An aspartate in a loop of the target, surrounded by the tip of the antibody's CDR-H3, is the most distinctive residue of this site. The target is a coil-containing protein from the tailed viruses Caudoviricetes, or possibly one domain of it, and the binder is an antibody Fv.

Target sequence: MSKWFATISCGNGMTKWELIEEPDYDSAEKWAREDCIDFASSYGYYQDLDHFGDYDQLYREDSWCDGEEDYMDIAELDYFVVEYDPEEHDGYL

Starting design: VH: QVQLVQSGAEVKKPGSSVKVSCKASGGTIRRHYVSWVRQAPGQGLEWMGGIFPIYGTINYAQKFQGRVTITADESTSTAYMELSSLRSEDTAVYYCARSRRGSIITQEMTVWGQGTMVTVSS VL: QSVLTQPPSVSGAPGQRVTISCTGGNSNIKAINIFHWYQQLPGAAPKLLIYGNRRRASGVPDRFSGSQSGTSASLAITGLQADDEADYYCQSRQLLTGLSFFGGGTQLTVL

Co-folded model of the target and the binder:
Amino acid sequence: MSKWFATISCGNGMTKWELIEEPDYDSAEKWAREDCIDFASSYGYYQDLDHFGDYDQLYREDSWCDGEEDYMDIAELDYFVVEYDPEEHDGYL
Amino acid sequence: QVQLVQSGAEVKKPGSSVKVSCKASGGTIRRHYVSWVRQAPGQGLEWMGGIFPIYGTINYAQKFQGRVTITADESTSTAYMELSSLRSEDTAVYYCARSRRGSIITQEMTVWGQGTMVTVSS
Amino acid sequence: QSVLTQPPSVSGAPGQRVTISCTGGNSNIKAINIFHWYQQLPGAAPKLLIYGNRRRASGVPDRFSGSQSGTSASLAITGLQADDEADYYCQSRQLLTGLSFFGGGTQLTVL
Repeated sequence: MSKWFATISCGNGMTKWELIEEPDYDSAEKWAREDCIDFASSYGYYQDLDHFGDYDQLYREDSWCDGEEDYMDIAELDYFVVEYDPEEHDGYL
Repeated sequence: QVQLVQSGAEVKKPGSSVKVSCKASGGTIRRHYVSWVRQAPGQGLEWMGGIFPIYGTINYAQKFQGRVTITADESTSTAYMELSSLRSEDTAVYYCARSRRGSIITQEMTVWGQGTMVTVSS
Repeated sequence: QSVLTQPPSVSGAPGQRVTISCTGGNSNIKAINIFHWYQQLPGAAPKLLIYGNRRRASGVPDRFSGSQSGTSASLAITGLQADDEADYYCQSRQLLTGLSFFGGGTQLTVL
């Protein structure tokens, strides 16, 4: 198990930081991607097959923002993951 | 497919200003970070600054602070970069580039304009 | 201007692996740096290869990979092909300042 630092955005300007314990980068990256989707759901993003016809995008209705509909492509979610360094990263946690 | 179409080449005299436009076609700029990068002949890439229109965020490289002004017109999906007090060293190709939608963290340059040659000579 | 150091040139034979380093300077102490990599073919605008340290841009083959350690980053190209002959630039975006810096660029020659 290794420790990883993740920076995660929900696509509406909100950012959070997470400390992750996973065996390797691929596992930590997968965790961060899934958490990015979950974080986005807290701000009104959801998969809508009826709206997009597939699972590739998260949609948000204009009732959640400045009156403009919004979306995020799941393949292009805004996050990154690095090896944890307490001196660099603890200020964000 | 989104394309960034930049204004045409310009020849300028030292001391003047130039304003380069960058229009998104087949897409928008409101929810994207738009960066400005220049490249002098035979030289590397140099980041000048950028703008994230929906958040009102503007960043300028320290080298250009005070000479560069970056703006956006969301209604026309057009970003602008104005460089004042031009010198011969400002002769370069000027690129705009757009991030992925909502890229507030990484602000990578996924789509690039064709470039605008600005020549500064007396 | 930023101090991101890249080797001026690297070379390799077809099928080989090459790496291009991107080393941060003293002014990057304790800042979170996010690295991106760009390929520039002669006469063309740059093209994004790697963003967010290790994520491949759409359409980029998996023989291109990125890595990051502290204030430094590396681009690896395996299965080297003639079409990989280009200039390569690293970019560091500093999260806290919102500033970005390019490395000096690396000319890759395929022998």

All structures and effects described here come from prediction, not measurement, and real binding may differ. Numbering is sequential along each chain. Binder residues carry the label VH or VL, and unlabelled residues belong to the target.

The aspartate is D78. It pairs with VH R100 and hydrogen bonds to the backbone of VH I104, VH I105 and VH T106. Nearby lie an acidic loop, including D66, E68 and D70, and an aromatic surface, including F5, F80 and Y92. Each candidate is compared with its parent, the best design so far.

The first candidate combines I to Y at VH position 105 with R to F at VL positions 54 and 55. Its predicted affinity appears far lower than the parent's. Originally, VH I105 lies against T7, I8, S9, D78 and F80, while the CDR-L2 arginines rest on Y25 and Y79. The candidate cannot be placed reliably on the target. Crowding and lost positive charge are both plausible causes, but the edits cannot be separated.

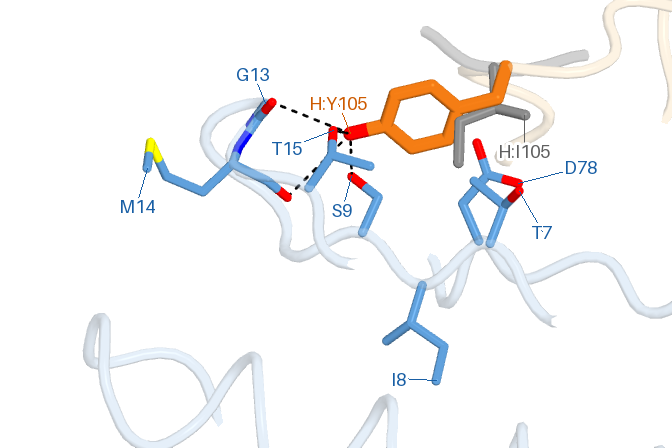
I to Y at VH position 105, with the old side chain gray, the new one orange and target residues, including T7, S9 and D78, blue. In every panel, a dashed line is a polar contact in that particular model; the text counts only contacts that most of the models share.

With I to N at VH position 105, the binder is predicted to keep about the same affinity. Asparagine exchanges the nonpolar contacts for hydrogen bonds to S9 and T15, and the backbone bond to D78 survives. These hydroxyl partners probably compensate for the lost packing. The parent stays.

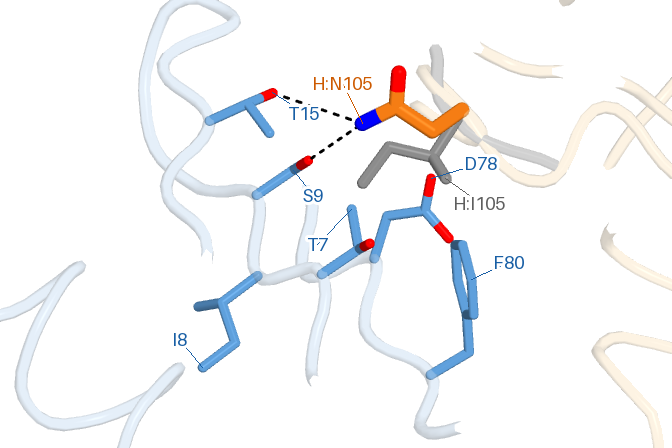
I to N at VH position 105, beside S9, T15 and D78.

For Y to V at VH position 55, the conclusion is that modelled binding holds roughly steady. The CDR-H2 tyrosine covers N12 and G13 and hydrogen bonds to the G13 backbone, whereas valine makes no lasting contact. The ring therefore seems to contribute little, and the parent stays.

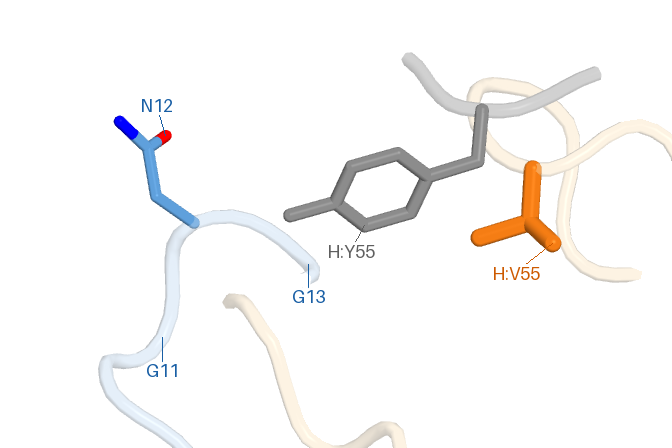
Y to V at VH position 55, near G11, N12 and G13.

The computation for R to D at VH position 101 gives weaker binding. The arginine has no stable partner in the parent, yet with aspartate the complex becomes uncertain. Charge acts at a distance, so repulsion from E69, D70 and E76 is a reasonable explanation. The edit is dropped.

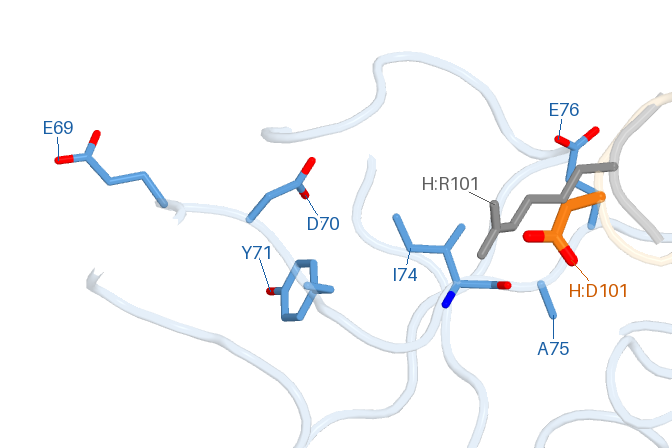
R to D at VH position 101, near E69, D70 and E76.

The next candidate has three VH edits: R to Y at position 30, Y to F at position 55 and G to K at position 102. Its predicted affinity appears higher than the parent's. VH Y30 gives up the salt bridges to D66 and E68, and VH F55 still covers N12 and G13, without the hydrogen bond. Where glycine only grazed D78, VH K102 lies along G11 and M72, hydrogen bonds to Y45 and the G11 backbone, and pairs with D70. VH R101 also engages E68. This comparison cannot divide the credit, and all three edits pass into the new parent.

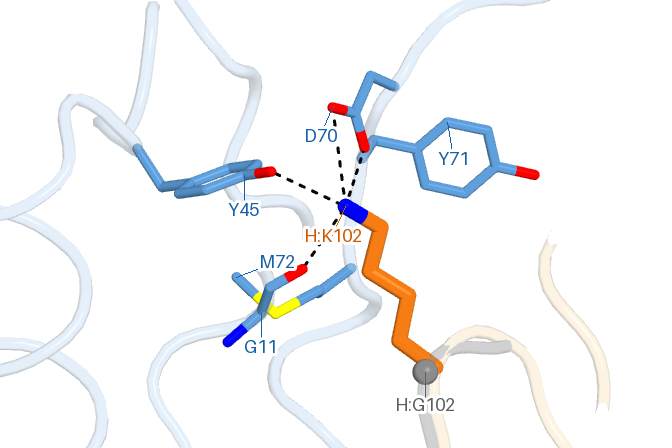
G to K at VH position 102, among G11, Y45, D70 and M72.

With R to P at VL position 54, the binder is expected to gain affinity. Both residues rest on Y25. Elsewhere, the VL N33 backbone bonds to E88 and VL Q68 meets V82, while several CDR-H3 contacts lapse. Proline restricts the backbone and may settle CDR-L2 in a useful shape, though the contacts alone do not explain the gain. This candidate becomes the parent.

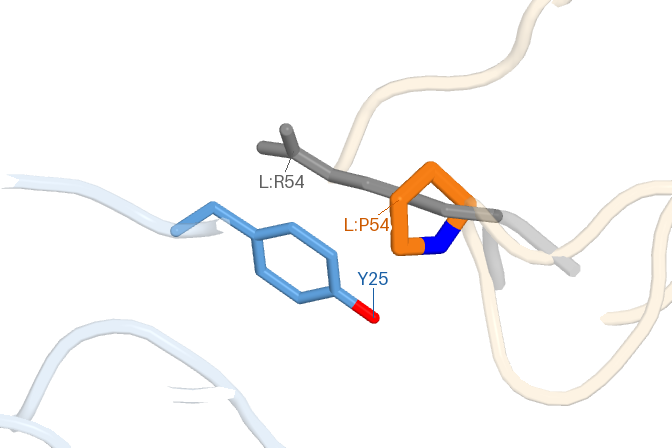
R to P at VL position 54, beside Y25.

Three VL edits follow together: I to L at position 34, P to I at position 54 and L to Y at position 96. The upshot is that predicted binding holds about steady. VL L34 and VL I54 keep the contacts with F80 and Y25, but VL Y96 only brushes Y92, against which the leucine sat. CDR-H3 recovers some contacts as VL I32 loses F5 and Y92, so gains and losses may cancel. The parent stays.

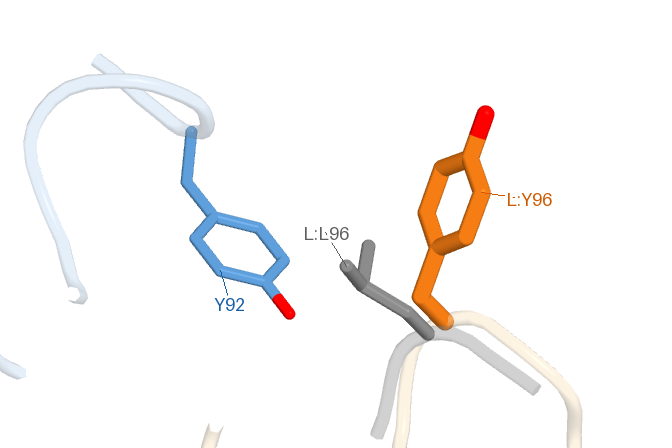
L to Y at VL position 96, beside Y92.

Binding is computed to be weaker for I to L at VH position 105. Leucine keeps most of the isoleucine's neighbours but trades T15 for F80, and the adjacent VH T106 loses its backbone bond to D78. Moving the side chain's branch point outward probably disturbs the seating of the loop. Isoleucine is retained.

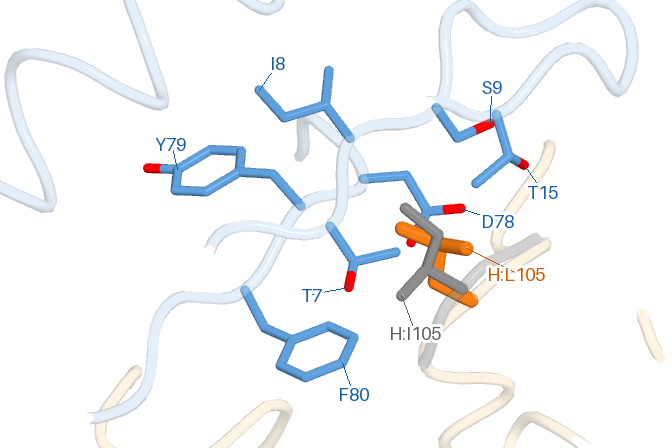
I to L at VH position 105, among T7, S9, T15, D78 and F80.

After P to F at VL position 54, predicted affinity appears lower than the parent's. Phenylalanine still touches Y25, but the contacts of VL N33 with E88 and VL Q68 with V82 disappear. A large ring may shift VL on the target more than a compact side chain does. Proline is retained.

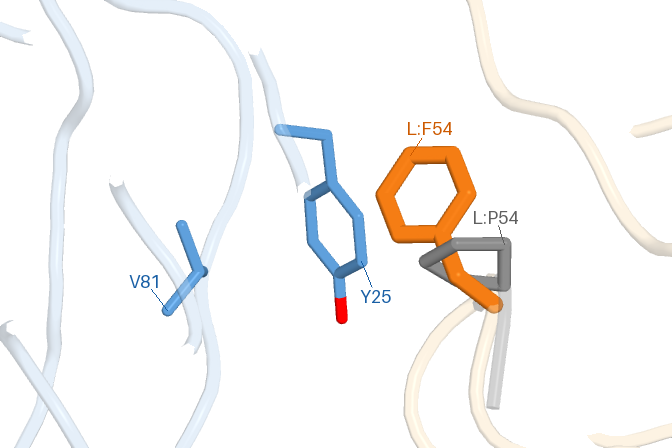
P to F at VL position 54, near Y25 and V81.

A candidate with F to T at VH position 55, P to Y at VL position 54 and R to F at VL position 55 is predicted to lose much of its affinity. VH T55 leaves N12 and G13, while VL Y54 stays on Y25. VL F55 touches E29 and Y79 but cannot reproduce the hydrogen bonds that the parent's arginine makes to the backbone of L77 and Y79. Since valine was tolerated at VH position 55, suspicion falls on the VL edits, although neither is isolated. All three are dropped.

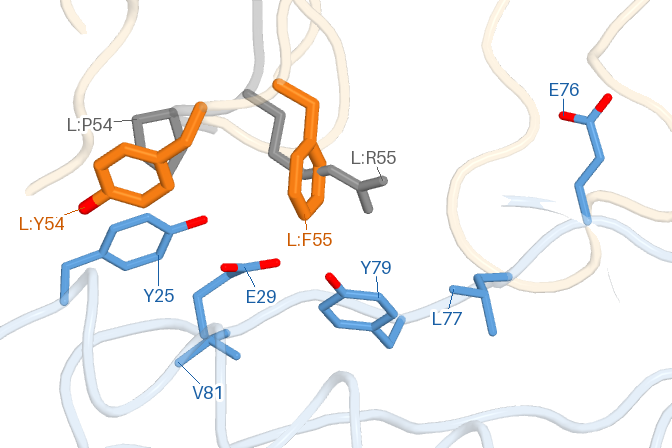
R to F at VL position 55 and P to Y at VL position 54, near Y25, E29, L77 and Y79.

For Q in place of I at VH position 105, the result is that modelled binding deteriorates sharply. The isoleucine's fit against T7, I8, S9 and T15 gives way to an uncertain complex. Glutamine is one methylene longer than the asparagine tolerated in the starting design, and may carry its amide past the hydroxyl partners. The parent stays.

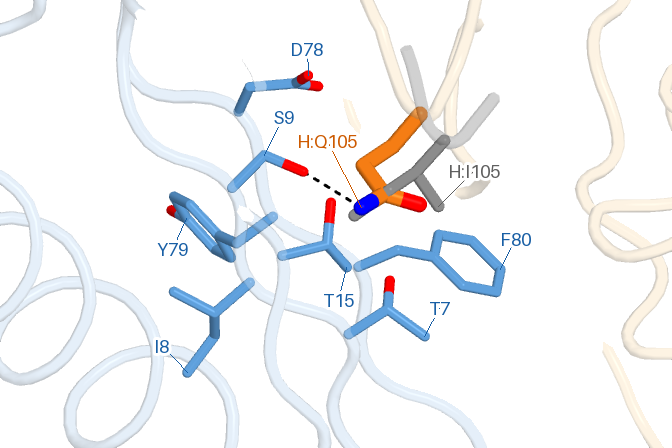
I to Q at VH position 105, near T7, S9, T15 and D78.

The computation for I to A at VH position 105 gives much weaker binding. No dependable arrangement of the complex emerges. A methyl group presumably supplies neither isoleucine's packing against the strands nor asparagine's hydrogen bonds. The edit is dropped.

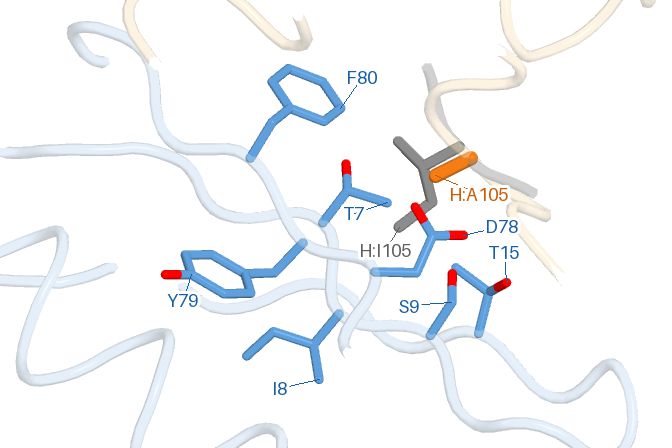
I to A at VH position 105, near T7, I8, S9 and T15.

With R to K at VH position 100, predicted affinity appears higher than the parent's. Lysine gives up the arginine's bonds to the backbone of E76 and L77, but keeps the D78 salt bridge and lies against both E76 and D78. VH S103 and the VH T106 side chain now also hydrogen bond to D78, suggesting that the slimmer cation lets the loop close around it. The VL N33 and VL Q68 contacts vanish, so they seem dispensable. This candidate becomes the parent.

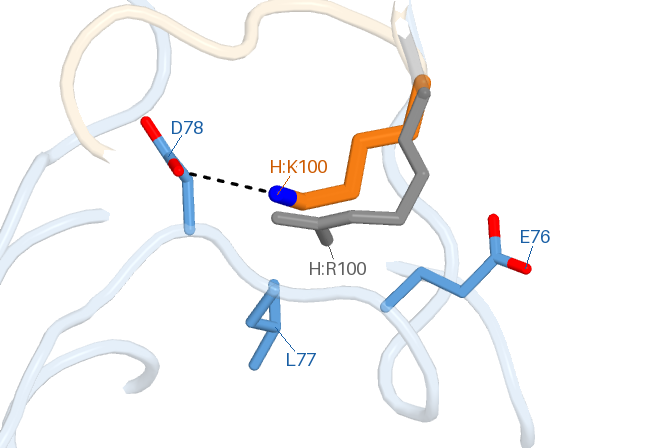
R to K at VH position 100, beside E76, L77 and D78.

With K to G at VH position 102, the binder is expected to suffer a large loss of affinity. The contacts with G11, Y45, D70 and M72 go, leaving a faint touch on D78, and VH R31 loses its salt bridge to E68. This reversal isolates one of the three VH edits adopted together and supports a major role for the lysine, which is retained.

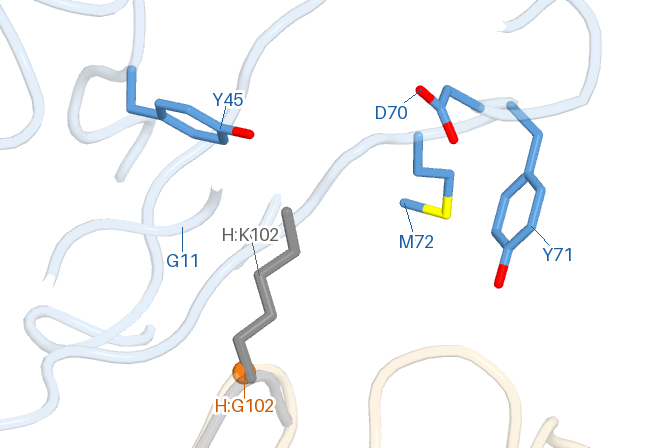
K to G at VH position 102, near G11, Y45, D70 and M72.

For K to H at VH position 100, the finding is that predicted binding deteriorates greatly. Histidine scarcely reaches E76 and forms no salt bridge with D78, while VH R31 shifts from E68 and D70 to D73. Shorter and mostly uncharged at neutral pH, histidine probably cannot anchor the loop as lysine or arginine can. The parent stays.

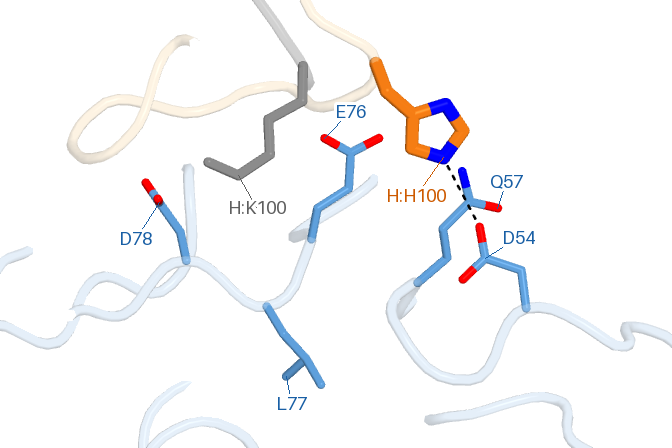
K to H at VH position 100, near E76, L77 and D78.

Binding is computed to be far weaker for G to F at VL position 52. The glycine just skims F80, and with phenylalanine the binder finds no reliable placement. There may be no room for a ring, or CDR-L2 may need glycine's backbone freedom. The edit is dropped.

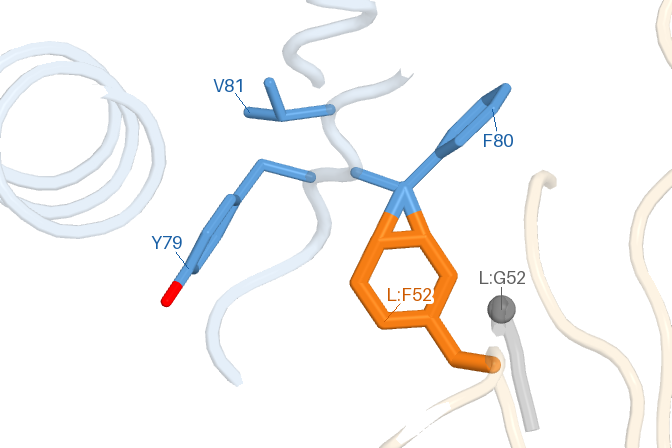
G to F at VL position 52, near Y79, F80 and V81.

The best design overall carries VH Y30, VH F55, VH K100, VH K102 and VL P54. Its modelled interface is confident, and it is predicted to bind far better than the starting design.

Final design: VH: QVQLVQSGAEVKKPGSSVKVSCKASGGTIYRHYVSWVRQAPGQGLEWMGGIFPIFGTINYAQKFQGRVTITADESTSTAYMELSSLRSEDTAVYYCARSKRKSIITQEMTVWGQGTMVTVSS VL: QSVLTQPPSVSGAPGQRVTISCTGGNSNIKAINIFHWYQQLPGAAPKLLIYGNPRRASGVPDRFSGSQSGTSASLAITGLQADDEADYYCQSRQLLTGLSFFGGGTQLTVL

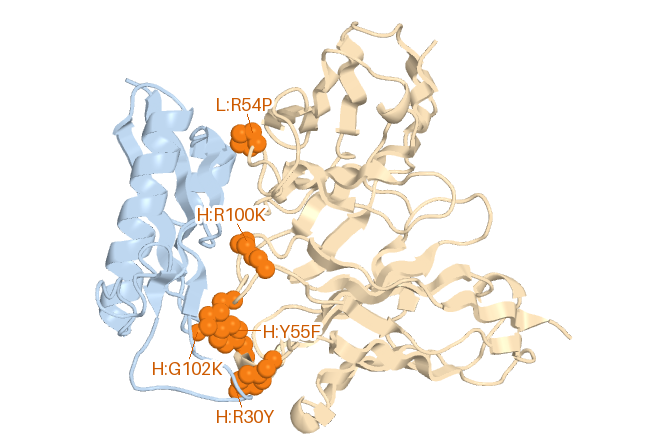
The final complex, with the target pale blue, the binder pale orange and side chains that differ from the start as orange spheres.

The predictions favor an interface carried by a positively charged CDR-H3 wrapped around D78. VH position 100 calls for a long cation, with lysine ahead of arginine and histidine far behind. VH position 102 favors lysine, which reaches Y45 and D70, and VH position 101 favors arginine over an acid. At VH position 105, isoleucine fits the strand surface and asparagine is a possible polar substitute, whereas leucine, glutamine and alanine are best avoided. VH position 55 seems more forgiving.

In VL, the favored design keeps aliphatic side chains at positions 32, 34, 95 and 96 against the target's aromatic surface, although none is tested alone. CDR-L2 does best with glycine at position 52, proline at position 54 and, on less direct evidence, arginine at position 55. Large aromatic rings in that loop are disfavored, even though the target offers rings of its own nearby.